# Fitting a minibinder to a DUF3806 domain

This site mixes several kinds of chemistry: exposed backbone that can take hydrogen bonds, nonpolar helix surfaces, and charged side chains. A binder must accommodate them all in one pose. The target is a DUF3806 domain-containing protein from Halieaceae, and the binder has 73 residues.

Target sequence: MASAQLIDKRVTALNPLDRQYMDVQRQALNELTLRYYGGRCCRSEAELDYLQRLLDDGHVTPDQTRELQAMGVALGDLLATELDMHWVVYEDIKGRSRALRLGETENYLFPVTMIARRHEGGDRTPVINIYQQAFAAIEAARPPLPFEEPPKDAR

Starting binder: MKPLVLSKSYDKLPDADAVKKRLAAKLKKRGIKYKNIKAYFRVPEVKGKGLQYFLYLAFDVDDLEKAKKIKLD

All structures and binding changes here are computed, and none has been checked by experiment. Each candidate is built on, and compared with, the best design so far. Substitutions are always in the binder.

## Strand 2 and its surroundings

Problem: Binder V43 pairs with the backbone of target Y108 and touches L109, while binder L51 rests on target M114, Q133 and A134. What does V43T+L51I do?

Solution: Predicted affinity falls sharply, and no reliable pose emerges. Added polarity at 43 or altered branching at 51 could be responsible.

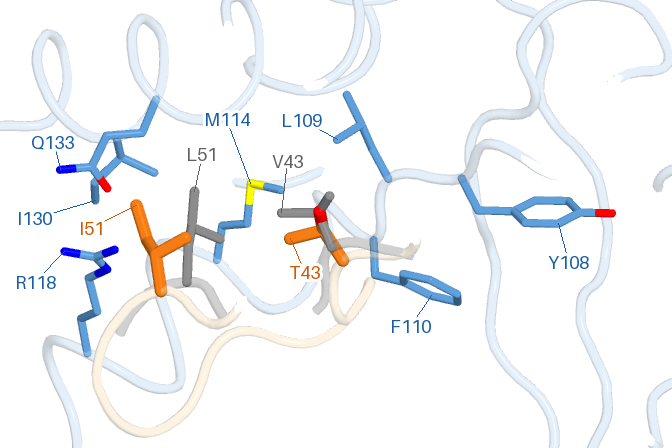
V43T+L51I overlaid on the earlier pose near target Y108, L109 and M114, with old side chains gray, new ones orange and target residues blue. In every panel, a dashed line is a polar contact in that particular model; the text goes by what most predictions agree on, which may be fewer bonds.

Problem: Binder F41 hydrogen-bonds through its backbone to target N107 and Y108 and touches A141. Binder E45 lies against target M114, R117 and R118, forming a salt bridge with the last. How does F41L+E45G fare?

Solution: The pair is computed to be very unfavorable, leaving the binder's placement uncertain. Glycine forfeits the salt bridge and packing, but leucine may also contribute.

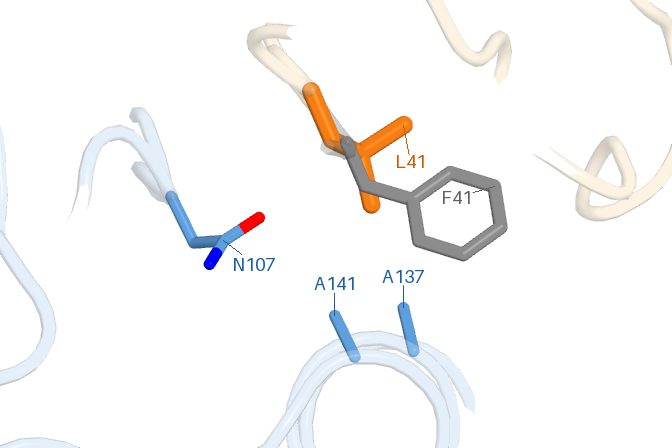
F41L beside target N107, A137 and A141.

Problem: Binder L13 sits on target A136 and A137, and E45 has the contacts just described. What about L13I+E45G?

Solution: Predicted affinity drops steeply, without a dependable pose. E45G is common to this candidate and the last, which casts suspicion on it without isolating it.

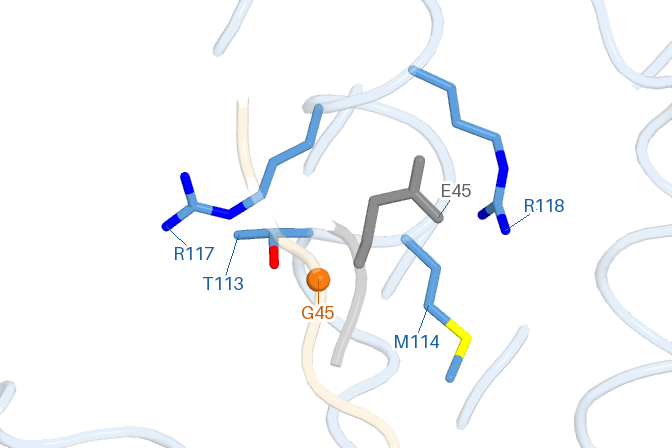
E45G near target M114, R117 and R118.

## Around target M114, R117 and R118

Problem: E45W exchanges the salt-bridging glutamate for an indole ring. What follows?

Solution: Predicted affinity rises greatly, and E45W is carried forward. W45 keeps the contacts with target M114, R117 and R118 and adds D123 and I130. The pose shifts, giving binder V43 backbone pairing with target F110. A broad ring lying against methionine and arginines probably offers more than the salt bridge did.

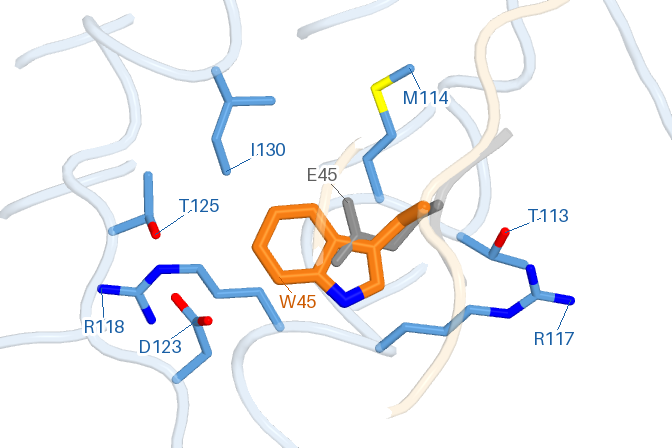
E45W among target M114, R117, R118, D123 and I130.

Problem: Binder W45 now spans target M114 to I130. What is the effect of W45N?

Solution: It is computed to be strongly unfavorable. In a shifted pose, asparagine hydrogen-bonds to the target M114 backbone but loses R118, D123 and I130. One polar bond apparently cannot replace that much surface.

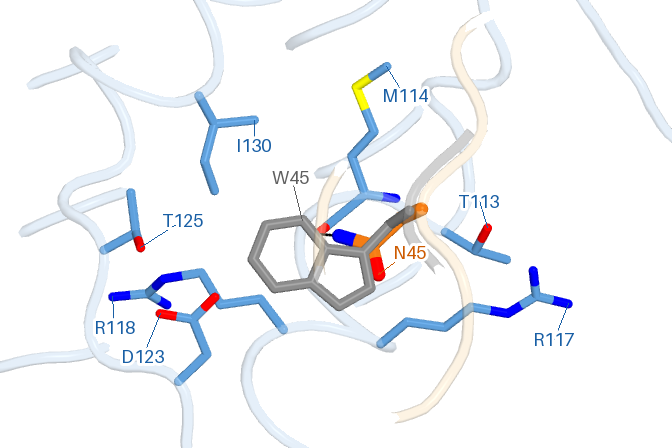
W45N near target M114, R117, R118 and I130.

## Along the target helix from I130 to A141

Problem: Binder F41 touches target A141, and binder L51 now meets target M114, I130 and Q133. How does F41Y+L51M compare?

Solution: Predicted affinity rises, and both substitutions are kept. Y41 makes the same contacts, M51 adds target A134, and binder W45 and K47 reach target T125 and G121, respectively. Flexible methionine may fit more snugly, though neither substitution is tested alone.

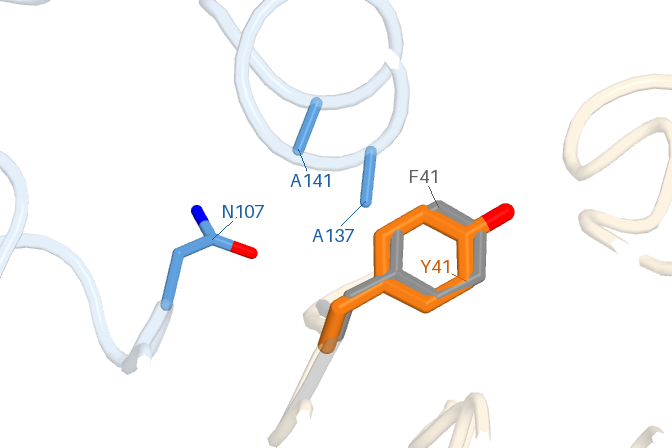
F41Y beside target N107, A137 and A141.

Problem: Binder L13 covers target A136 and A137. What does L13I do by itself?

Solution: Predicted affinity falls a long way. Isoleucine touches the same alanines, so the contacts do not explain the loss.

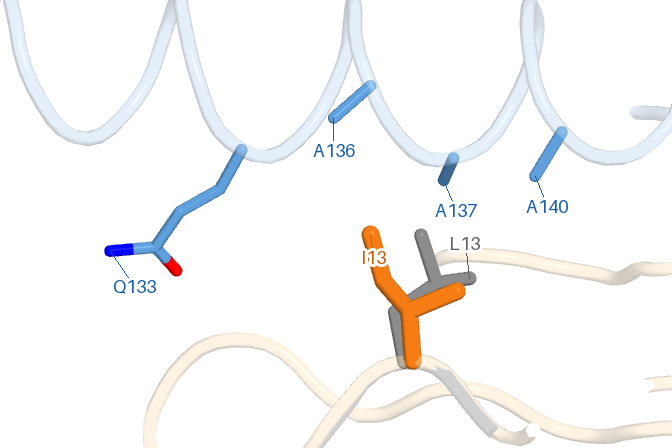
L13I facing target Q133, A136, A137 and A140.

Problem: Binder M51 contacts target M114, I130, Q133 and A134. What happens with M51I?

Solution: The change is computed to be highly unfavorable. The pose moves, and I51 retains only target M114. Branching next to the backbone likely denies it the reach of leucine or methionine.

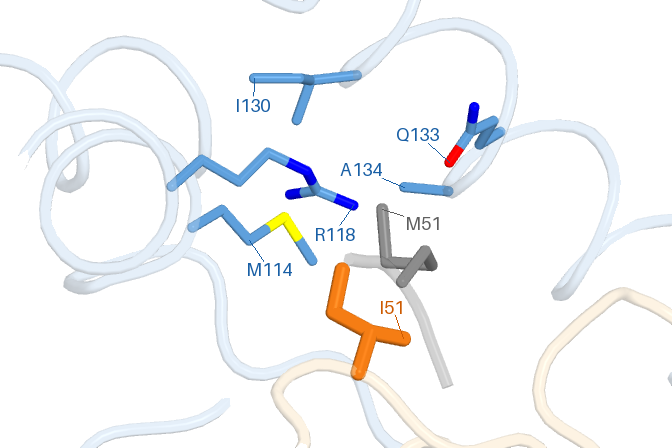
M51I near target M114, I130, Q133 and A134.

Problem: Binder V43 pairs with the backbone of target Y108 and F110 and rests on L109. What does V43I change?

Solution: Predicted affinity stays about level, and valine remains. Isoleucine preserves all these contacts, suggesting that an extra carbon fits but adds little.

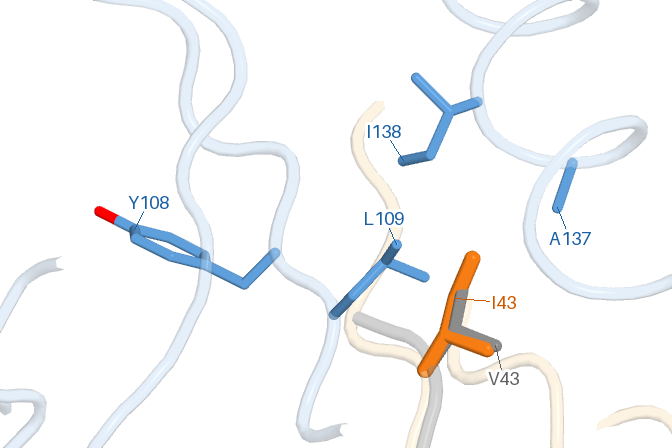
V43I near target Y108, L109, A137 and I138.

Problem: Binder L13 lies on target A136 and A137, and binder K68 on target A4. How does L13F+K68L perform?

Solution: A large fall in affinity is predicted. F13 leaves target A136 and covers A137, A140 and A141, while L68 only grazes target S3. Position 13 may be sensitive to shape, but K68L could share the blame.

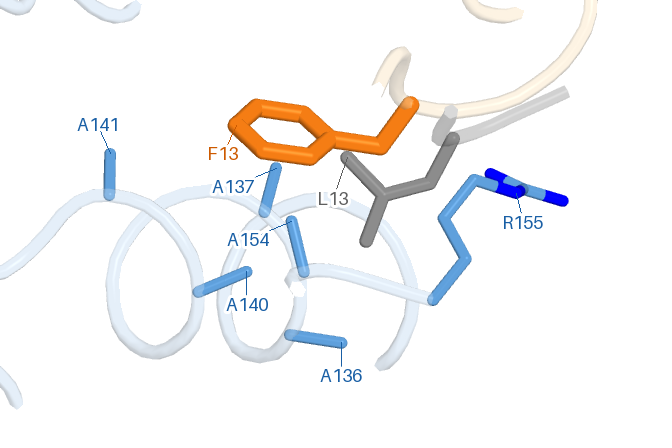
L13F beside target A136, A137, A140 and A141.

## The target's N-terminus and central loop

Problem: Binder L6 touches target A4. Binder R42 hydrogen-bonds to target Y90 and lies against Y108 and the like-charged K9. What comes of L6V+R42P?

Solution: The pair is computed to be very unfavorable, with no trustworthy pose. Proline may distort the strand between binder residues 41 and 43, which both pair with the target backbone.

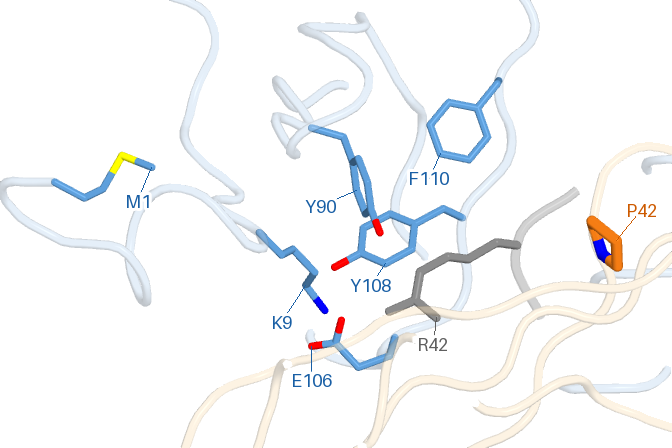
R42P near target K9, Y90, Y108 and F110.

Problem: Binder L6 meets target A4, and binder K47 meets target E120 and G121. What about L6V+K47W?

Solution: The computed effect is roughly neutral, and neither is kept. V6 has no lasting target contact, W47 adds target R117, and binder W45 loses target T125. Unless these effects cancel, L6V is tolerated, pointing to R42P in the previous candidate.

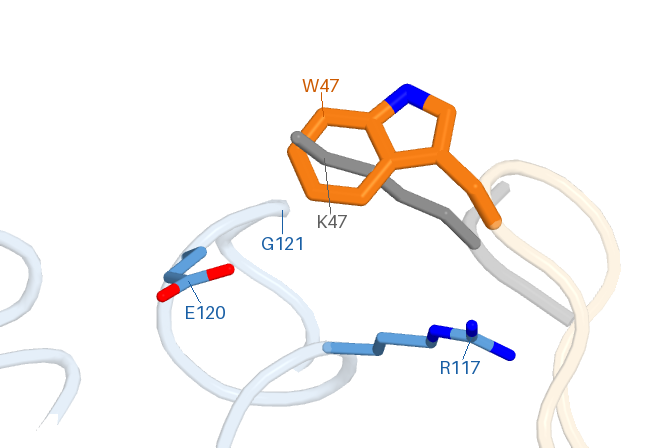
K47W beside target R117, E120 and G121.

Problem: Binder Y41 bonds through its backbone to target N107 and Y108 and touches A141. How does Y41L fare?

Solution: Predicted affinity hardly moves, so tyrosine stays. Leucine keeps the backbone bonds and touches target A137 instead. Those bonds probably matter more than the ring.

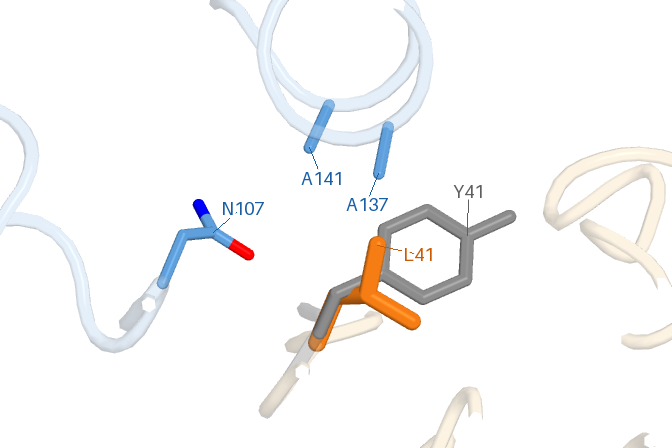
Y41L beside target N107, A137 and A141.

## The target's arginine patch and Y90

Problem: Binder W45 contacts target M114, R117, R118, D123, T125 and I130. What does W45R do?

Solution: Predicted affinity plunges, and the pose becomes uncertain. Arginine lacks the indole's broad nonpolar face and may be repelled by the target's arginines.

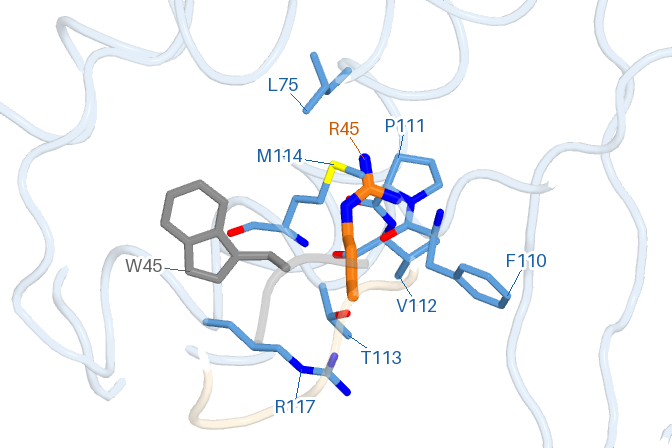
W45R overlaid on the earlier pose near target F110, M114 and R117.

Problem: Binder W45 occupies that same patch, and binder K68 touches target A4. What is the result of W45A+K68V?

Solution: This is computed to be strongly unfavorable, with no convincing placement. Losing the ring is the likelier cause, although K68V is not tested separately.

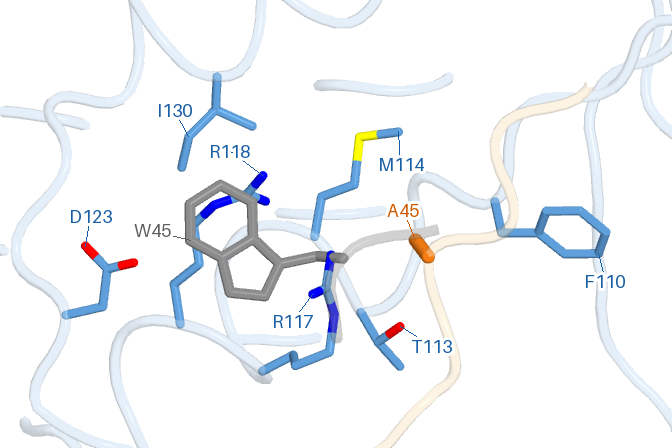
W45A near target M114, R117, R118 and I130.

Problem: Binder L13 rests on target A136 and A137, while binder R42 contacts target K9, Y90 and Y108. How does L13H+R42K compare?

Solution: Predicted affinity falls heavily, and no reliable complex forms in the model. Histidine brings polarity to an alanine surface, and lysine lacks arginine's flat guanidinium group for lying against tyrosines. Either could matter.

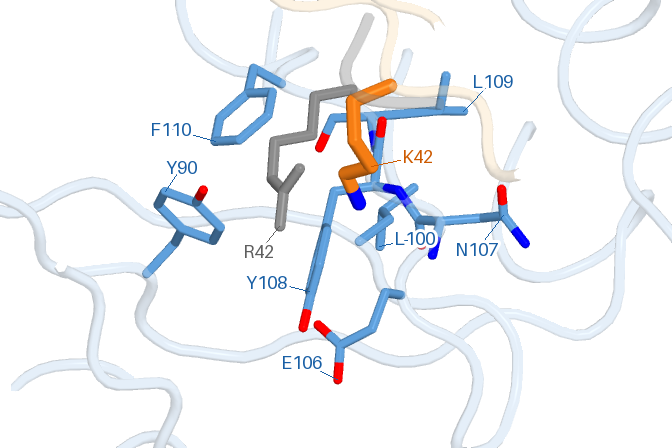
R42K overlaid on the earlier pose near target Y90, Y108 and F110.

Problem: W45K replaces the ring beside target M114, R117 and R118 with a flexible amine. What follows?

Solution: It is computed to be very unfavorable, without a credible pose. As with arginine, lost packing and like charges are plausible causes.

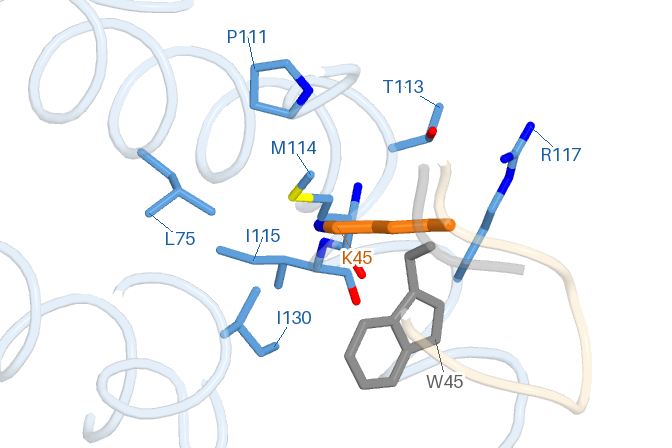
W45K overlaid on the earlier pose near target M114, R117 and I130.

## Binder strand 4 and the loop after strand 2

Problem: Binder Y56 has no consistent contact with the target. What does Y56D do?

Solution: The substitution is computed to be favorable and is carried forward. D56 touches target I7, while binder R42 gains target F110 and loses its hydrogen bond to Y90. These changes offer no clear explanation.

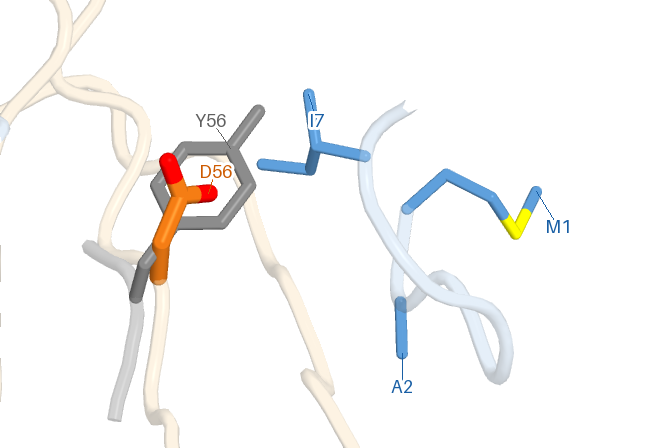
Y56D near target M1, A2 and I7.

Problem: With D56 in place, binder W45 still covers target M114, R117, R118 and their neighbors. How does W45K fare here?

Solution: Predicted affinity again falls sharply, and the pose is unresolved, probably for the same reasons as before.

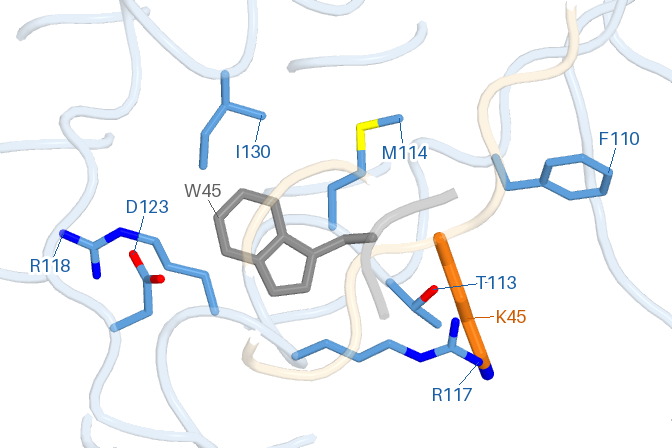
W45K near target M114, R117, R118 and D123.

## What this target wants

The best design carries F41Y+E45W+L51M+Y56D. Its predicted affinity is far above that of the starting binder, and its interface is modelled with confidence.

Final binder: MKPLVLSKSYDKLPDADAVKKRLAAKLKKRGIKYKNIKAYYRVPWVKGKGMQYFLDLAFDVDDLEKAKKIKLD

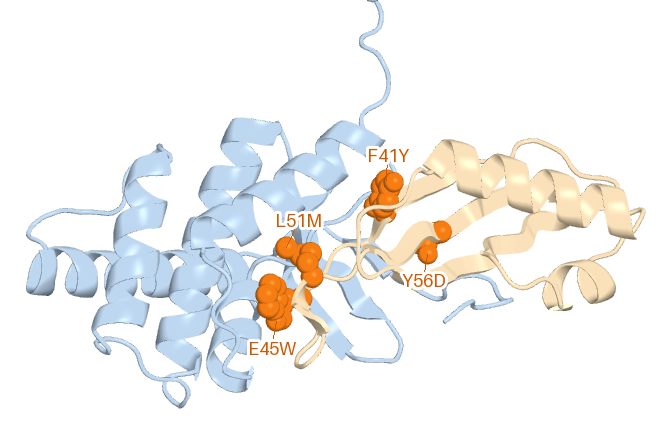
The whole final complex, with the target pale blue, the binder pale orange and side chains that differ from the start as orange spheres.

The predictions favor backbone pairing between binder residues 41 to 43 and target N107, Y108 and F110. Tyrosine or leucine serves at 41, and valine or isoleucine at 43. Arginine at 42 is worth keeping, though its replacements appear only in pairs.

Above all, the predictions favor tryptophan at binder position 45, against target M114, R117, R118 and I130. They also favor a long, flexible nonpolar side chain such as methionine at 51, leucine at 13 over target A136 and A137, and aspartate over tyrosine at 56. They argue against small or charged residues at 45, isoleucine at 13 or 51, and probably proline within the pairing strand.